User: Which surface of archaeal dihydroneopterin aldolase does this 93-residue minibinder cover?

Target: MKWKRIETDRFECSDRERAAFEAGIKLGSLFHQFMGVPVSRSSRTSLEAAMREALMNQPHVISAEVNIDEKALDRALSDLDYCPLSDRMLKASVEIGVASSVCRAHLEWMEDMNYPLMWISSIGER

Starting binder: NDEAEEKLRSLLDVFQNSDDAYDFGKAMAALIKFVSKHPEVARKGVKELLEVAEAELERAKQSPDPGSASAQRIAIFLAALIDFLRDIERRNQ

Modelled complex:
Amino acid sequence: MKWKRIETDRFECSDRERAAFEAGIKLGSLFHQFMGVPVSRSSRTSLEAAMREALMNQPHVISAEVNIDEKALDRALSDLDYCPLSDRMLKASVEIGVASSVCRAHLEWMEDMNYPLMWISSIGER
Amino acid sequence: NDEAEEKLRSLLDVFQNSDDAYDFGKAMAALIKFVSKHPEVARKGVKELLEVAEAELERAKQSPDPGSASAQRIAIFLAALIDFLRDIERRNQ
Repeated sequence: MKWKRIETDRFECSDRERAAFEAGIKLGSLFHQFMGVPVSRSSRTSLEAAMREALMNQPHVISAEVNIDEKALDRALSDLDYCPLSDRMLKASVEIGVASSVCRAHLEWMEDMNYPLMWISSIGER
Repeated sequence: NDEAEEKLRSLLDVFQNSDDAYDFGKAMAALIKFVSKHPEVARKGVKELLEVAEAELERAKQSPDPGSASAQRIAIFLAALIDFLRDIERRNQ
């Protein structure tokens, strides 16, 4: 399966810069669009798979991983064994490709920062 | 009671009218809590919402652009909401 590409001469930046920009868009979109979805211990893995598939359908995405942290989920579950998906529990990693540039980026709640950090771990060539 | 039914209706209206994920999260938490406190009142409202959600999911699957980020979010949210509502409907509480 090949990823979708968006090509235009409007990009006044390097392939590396565009790959980083696209990675931010994908993680920000994931973070914003799925908050509040009801999740349970039994639905966790199917929801992870659905979110992963949604990322994989986006242009420039080479690979994606999505995980709902089990400890954060357990802390948030109600008497009904459901809670809304929150920033504390969402983890993700993406690989984004623009031409030969590959950007690897991540989303994870950082306990010591009390913050859902998004960061780039590497930008390289393939 | 009438007050509880009005509160349930207002919570359900958020799911239909809001575009904000923060509002959805707050409404979902409130709905979960409401169902726990008022199971008899919630049962009818949950059934009605389930029927609407199932119809909307079917419409989302028929979308001319099912690969768009917004179409995928709607479908994933509705599928998860349906699973939750079906589970609540099956419970005796």

Advisor: Its second and fourth helices cover a largely hydrophobic surface: target Q33, F34, A50 and A54 on helices, V37 and P38 on a strand, and the stretch from L80 to P84. Every structure here is a model, and the effects on binding are computed from those models, not measured.

User: Does V35S/A80W compromise binding relative to the start?

Advisor: Binder V35, on helix 2, rests against target L80, and A80, on helix 4, against target P38. Yes, the prediction is far worse. No reliable binding pose emerges; tryptophan may be too bulky here, though serine also removes hydrophobic surface.

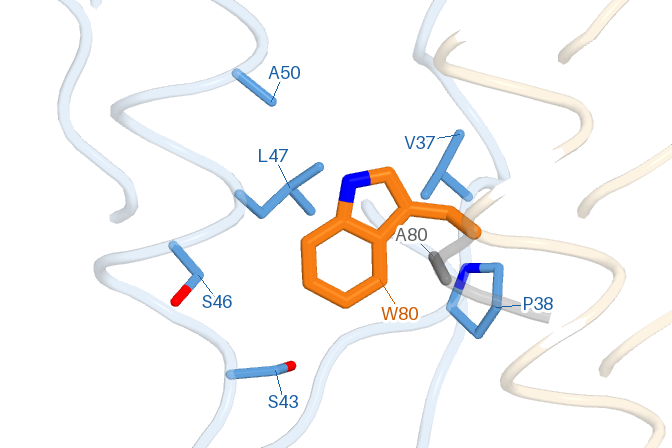
A80W, old side chain gray and new orange, with target V37, P38, L47 and A50 in blue. In every panel, a dashed line is a polar contact in that particular model; the text goes by what most predictions agree on, which may be fewer bonds.

User: How should A69W/D83P rank against the start?

Advisor: On helix 4, A69 grazes target Q33 and Q58, and D83 grazes target Y82. The candidate is predicted to rank higher and becomes the working design. W69 nestles among target S29, L30, Q33, F34, A54, L55 and Q58, hydrogen-bonding to the last, while P83 stays peripheral. Elsewhere, binder R91 gains a salt bridge to target D81. Filling a hollow between target helices probably helps, although neither mutation is tested alone.

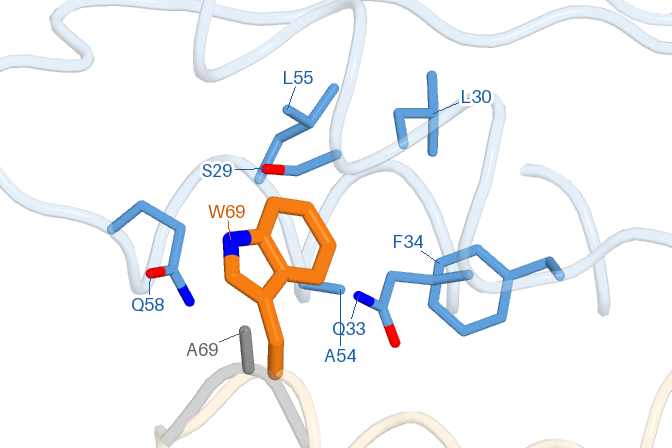
A69W with target S29, L30, Q33, F34, A54, L55 and Q58.

User: Does A29V/A80I retain, exceed or fall short of the working design's binding?

Advisor: A29, on helix 2, meets target P84, and A80 meets target P38. Predicted binding falls far short. The binder finds no convincing placement, suggesting that at least one alanine site lacks room for branching.

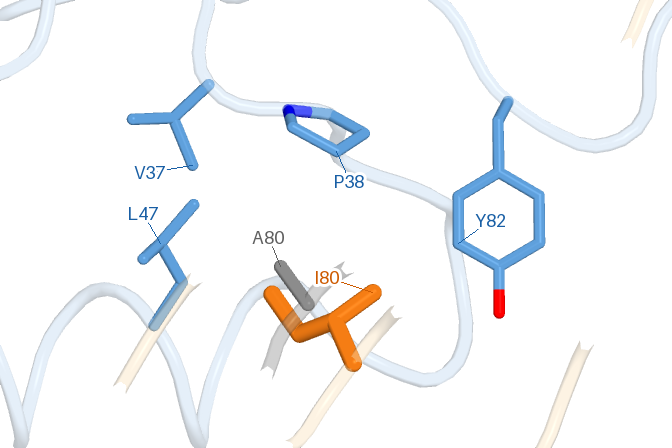
A80I with target V37, P38, L47 and Y82.

User: Is F15L/L81F/E89D harmful or helpful?

Advisor: F15, on helix 1, and E89, on helix 4, have no lasting target contact; L81 brushes target P38. Harmful, the model suggests. F81 sits more fully against that proline and the other two remain uninvolved, so the contacts don't explain the loss.

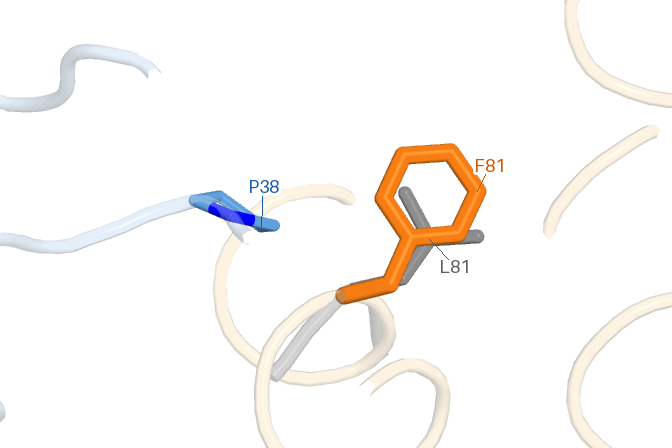
L81F beside target P38.

User: What is your best estimate of binding with I32V/I76G/D87R?

Advisor: I32 touches target Y82 and C83, I76 touches target F34 and A50, and D87 lies against target Y82, near the target's similarly charged D81. Greatly weakened, by this estimate. No dependable pose remains. Glycine may cost both packing and helix stability, outweighing any relief of repulsion.

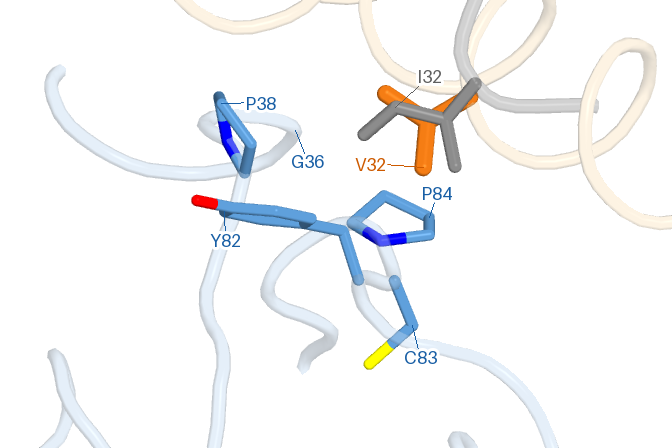
I32V with target Y82, C83 and P84.

User: Does W69T/I76L weaken or strengthen the grip?

Advisor: W69 occupies the hollow beside target F34, and I76 spans target F34 and A50. The predicted grip weakens sharply. The model cannot place the binder reliably, plausibly because threonine leaves the hollow mostly empty, though leucine may also fit poorly.

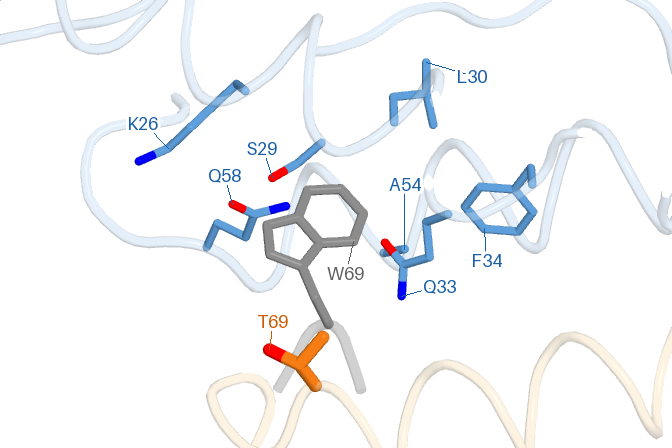
W69T with target L30, Q33, F34 and Q58.

User: Does F77I/D87N compromise binding?

Advisor: F77, on helix 4, covers target F34 and V37; D87 touches target Y82, near target D81. Yes, predicted binding declines. N87 keeps the tyrosine contact without the repelling charge, but I77 holds only target V37. Losing aromatic contact with target F34 may be the cost.

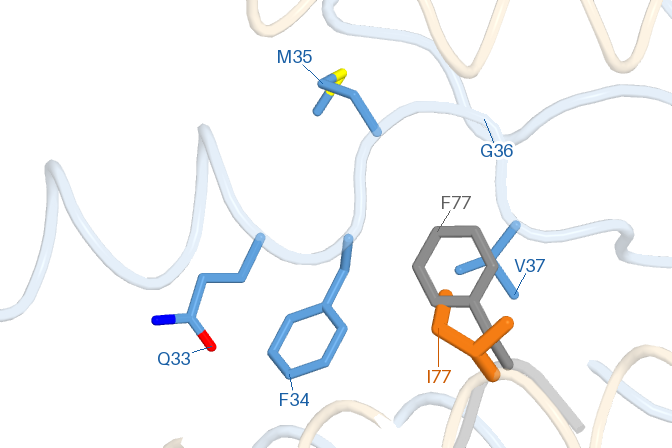
F77I with target F34, G36 and V37.

User: Where should Q72I/F77K rank?

Advisor: Q72, on helix 4, hydrogen-bonds to target N57 and the backbone of target A54; F77 covers target F34 and V37. Below the working design, as modelled. I72 keeps its neighbours without those bonds, K77 holds only target V37, and binder R91 loses its salt bridge. Lost polar bonds and a charge on a hydrophobic patch could both contribute.

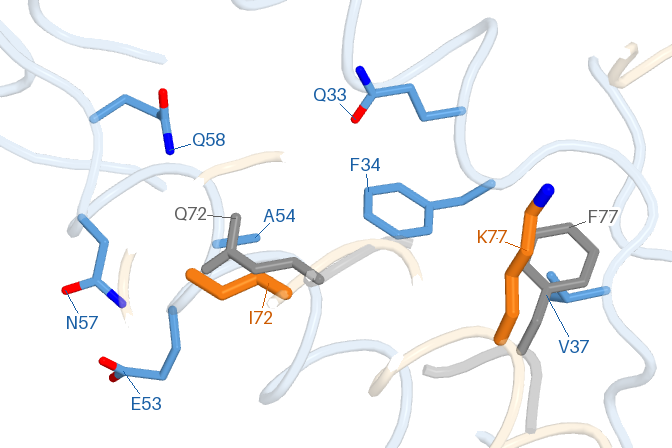
Q72I/F77K with target F34, V37, A54 and N57.

User: Does W69F/F84Y retain the working design's binding, exceed it or fall short?

Advisor: W69 fills the hollow and bonds to target Q58; F84, on helix 4, touches target P38 and Y82. It falls far short in the prediction. Y84 keeps both contacts, whereas F69 loses target L30, A54, L55 and the hydrogen bond. That points tentatively to the smaller ring, which lacks tryptophan's reach and NH donor.

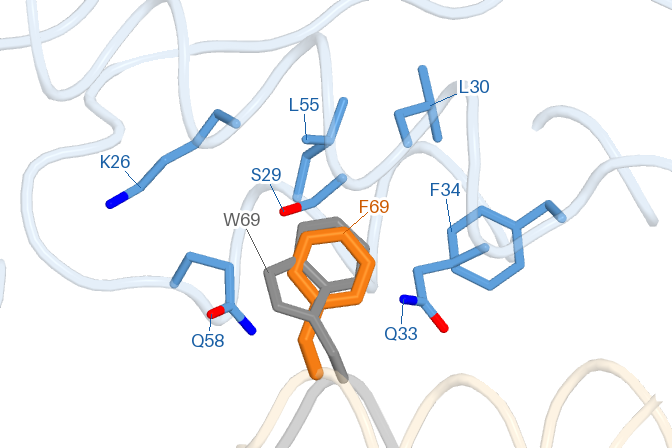
W69F with target S29, Q33, F34 and Q58.

User: Is A80S/R91Y helpful or harmful?

Advisor: A80 meets target P38, and R91, late in helix 4, pairs with target D81. Apparently neither: predicted binding is about level, and the working design stays. S80 keeps the proline contact, presumably being small enough. Y91 makes no lasting contact, so the salt bridge seems dispensable.

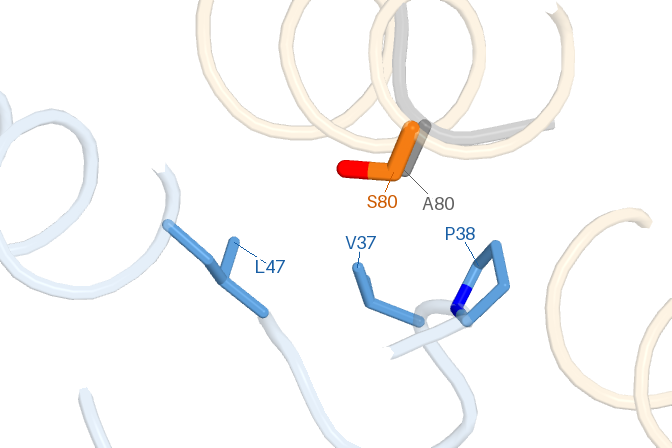
A80S with target V37, P38 and L47.

User: Would you estimate that Q72R/A80Y strengthens, weakens or preserves binding?

Advisor: Q72 bonds to target A54 and N57, while A80 faces target P38. Computed binding weakens greatly. No credible pose forms. Crowding by tyrosine would fit the other bulky replacements at binder position 80, though arginine may disrupt the bonds too.

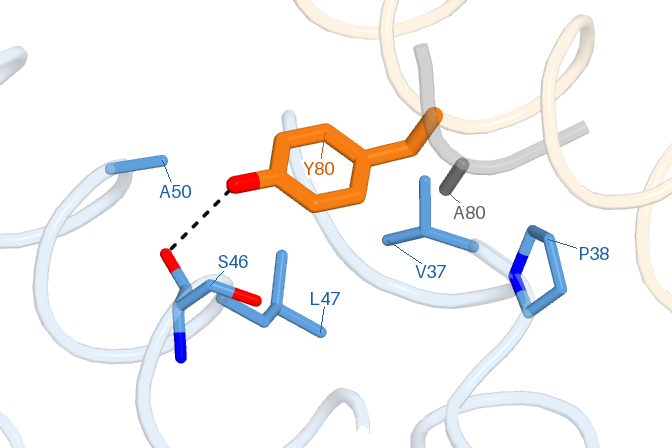
A80Y with target V37, P38, L47 and A50.

User: Does A29L/S68G/A80I tighten or loosen the grip?

Advisor: The alanines meet target P84 and P38 respectively, and loop residue S68 skims target Q58. The expected grip is much looser. Placement becomes uncertain, perhaps because larger side chains hold the helices off the target's prolines.

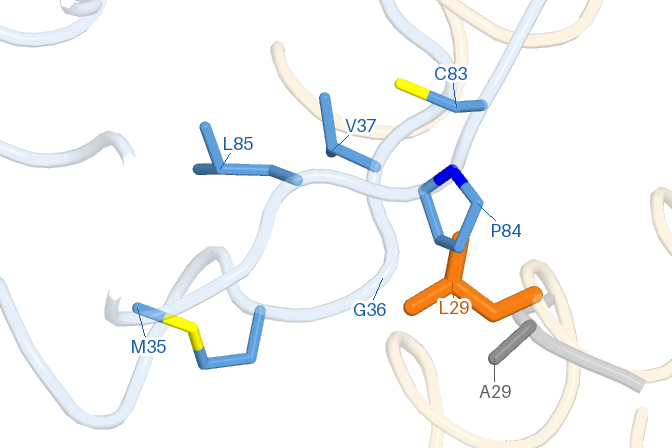
A29L, laid onto the earlier design's pose, with target G36, C83 and P84.

User: Does A21M/R73I compromise binding?

Advisor: A21, on helix 2, grazes target H32 and Q33; R73, on helix 4, hydrogen-bonds to that glutamine. Yes, the prediction worsens. M21 only skims target Q33, I73 touches target Q33 and F34, and W69 loses its bond to target Q58. These contacts don't establish which mutation is responsible.

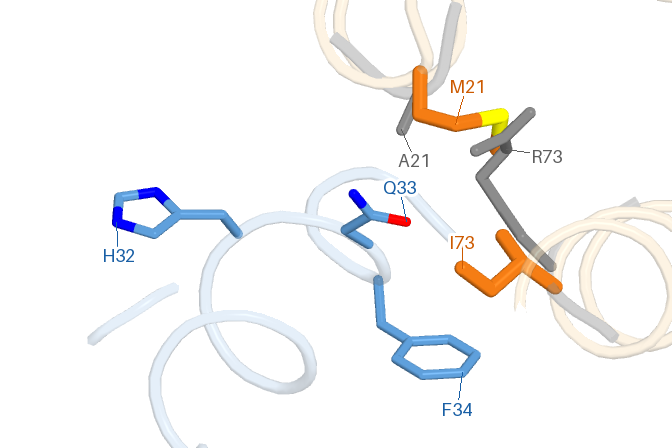
A21M/R73I with target H32, Q33 and F34.

User: How does Q72V/L81Q rank?

Advisor: Q72 bonds to target A54 and N57, and L81 brushes target P38. Far below the working design, by prediction. There is no trustworthy pose. Valine cannot make glutamine's side-chain bonds, and a polar residue at 81 might unsettle the binder's own packing.

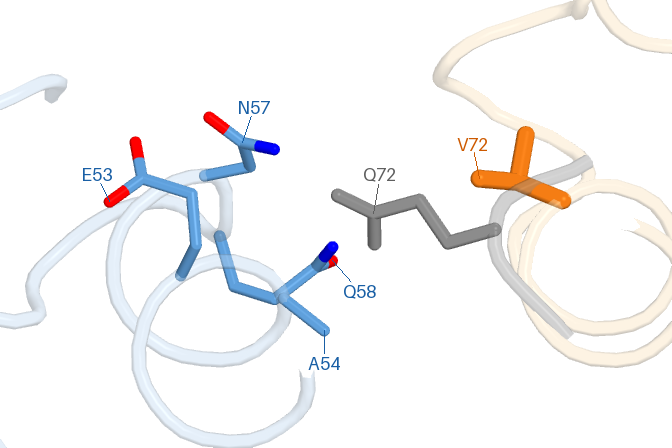
Q72V, laid onto the earlier design's pose, with target A54 and N57.

User: Does W69V/I76L exceed, match or fall short of the working design?

Advisor: W69 fills the hollow, and I76 lies on target F34 and A50. Modelled binding falls far short. The binder has no settled placement, again suggesting that the hollow needs a large ring, although I76L is never tested separately.

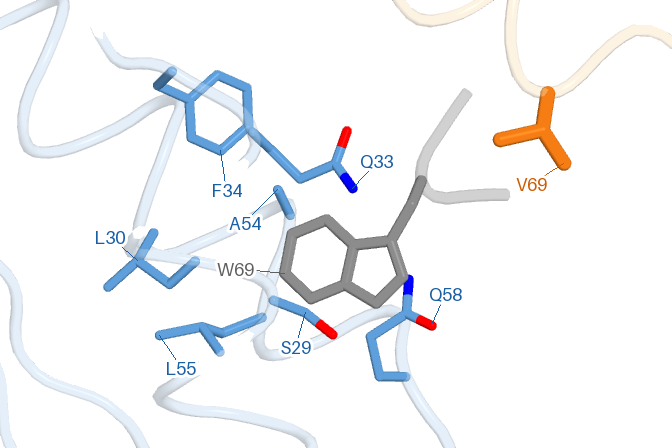
W69V, laid onto the earlier design's pose, with target L30, F34, L55 and Q58.

User: Is M28Q/Q72I/R73V harmful or helpful?

Advisor: M28, on helix 2, touches target P38; Q72 bonds to target A54 and N57, and R73 to target Q33. Very harmful, according to the prediction. No reliable complex emerges, possibly because a hydrophobic contact turns polar while hydrogen bonds disappear.

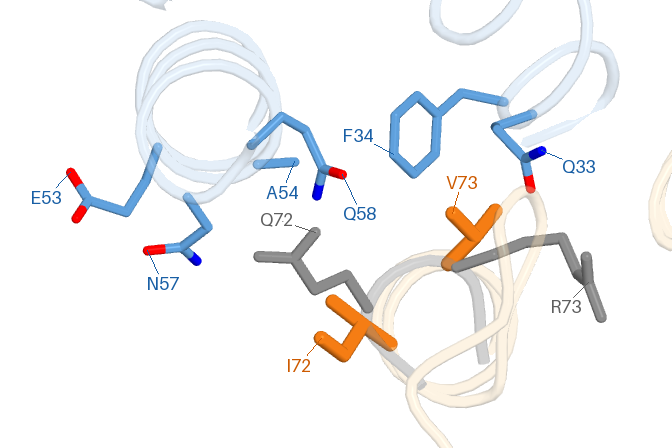
Q72I/R73V, laid onto the earlier design's pose, with target Q33, F34, A54 and N57.

User: What is your estimate for L12I/R73V/L81F?

Advisor: L12, on helix 1, has no consistent target contact, R73 bonds to target Q33, and L81 brushes target P38. Predicted binding strengthens, making this the working design. V73 lies against target Q33 and F34, I12 stays uninvolved, and F81 only grazes target P38. W69 switches its hydrogen bond to target Q33, and R91 loses its salt bridge. Valine may suit the neighbouring ring, but R73V and L81F each also occur in losing candidates, so credit is uncertain.

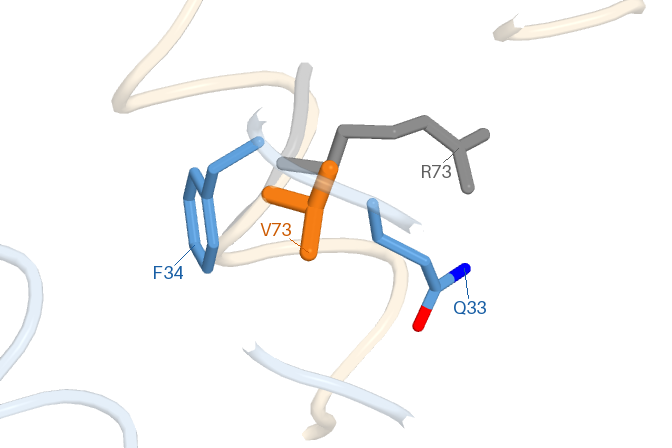
R73V with target Q33 and F34.

User: Does I32L/N92A weaken or strengthen the grip?

Advisor: I32, on helix 2, now touches target Y82, C83 and P84; N92, near the binder's end, has no regular partner. The predicted grip strengthens greatly, and both mutations join the working design. L32 keeps only target P84, binder M28 gains target Y82 and C83, and binder D87 leaves that tyrosine. Leucine may let methionine settle closer, while A92, still off the interface, may stabilize its helix.

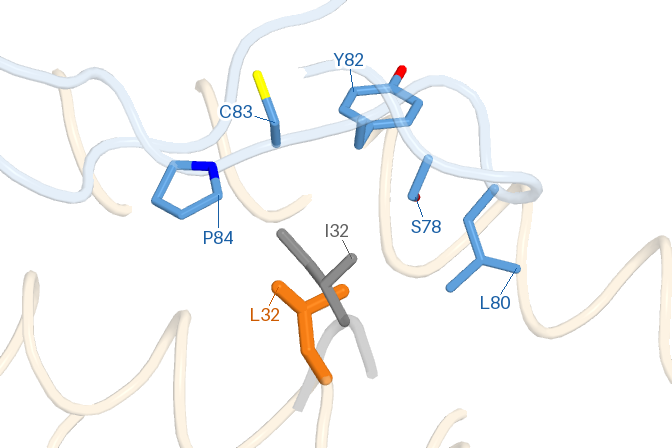
I32L with target Y82, C83 and P84.

User: Does A21V/L32F/P83L compromise binding?

Advisor: A21 now meets target Q33, L32 meets target P84, and P83 grazes target Y82. Yes, it is predicted to bind less well. V21 and L83 make only glancing contacts. F32 reaches target P38, Y82, C83 and P84, but binder M28 loses target G36, P38 and Y82, suggesting that the ring displaces a useful neighbour.

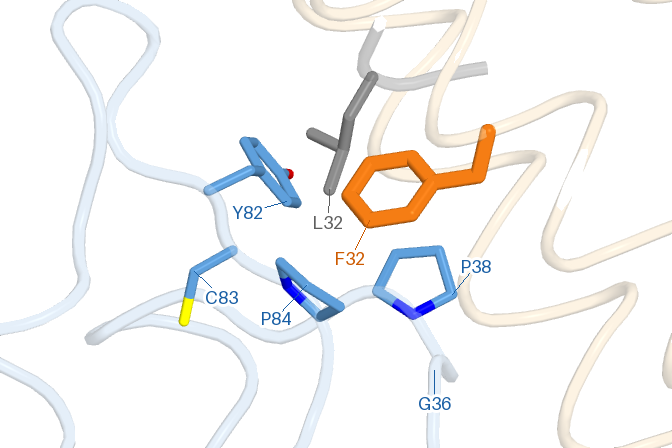
L32F, with the old binder laid onto the new pose, beside target P38, Y82, C83 and P84.

User: Which design is best overall, and what does this target want?

Advisor: The best carries L12I/I32L/A69W/R73V/L81F/D83P/N92A. Its interface is confidently modelled, and its predicted binding far exceeds the start's.

Final binder: NDEAEEKLRSLIDVFQNSDDAYDFGKAMAALLKFVSKHPEVARKGVKELLEVAEAELERAKQSPDPGSWSAQVIAIFLAAFIPFLRDIERRAQ

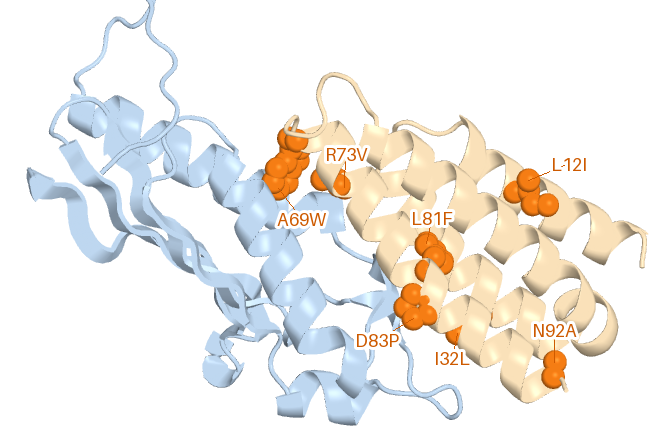
The final complex, target pale blue and binder pale orange, with side chains that differ from the start as orange spheres.

On binder helix 4, the predictions favor tryptophan at 69 to fill the hollow, glutamine at 72 to bond with target N57, and hydrophobic V73, I76 and aromatic F77 around target F34. Position 80 is best kept small against target P38, with F84 covering target Y82. On helix 2, they favor M28 spread between target P38 and P84, supported by leucine at 32 and probably a small residue at 29.

They disfavor shrinking binder W69, enlarging A80, replacing Q72 or F77, and crowding M28, whereas R91's salt bridge appears optional. Because every candidate combines mutations, each single-position preference remains an inference.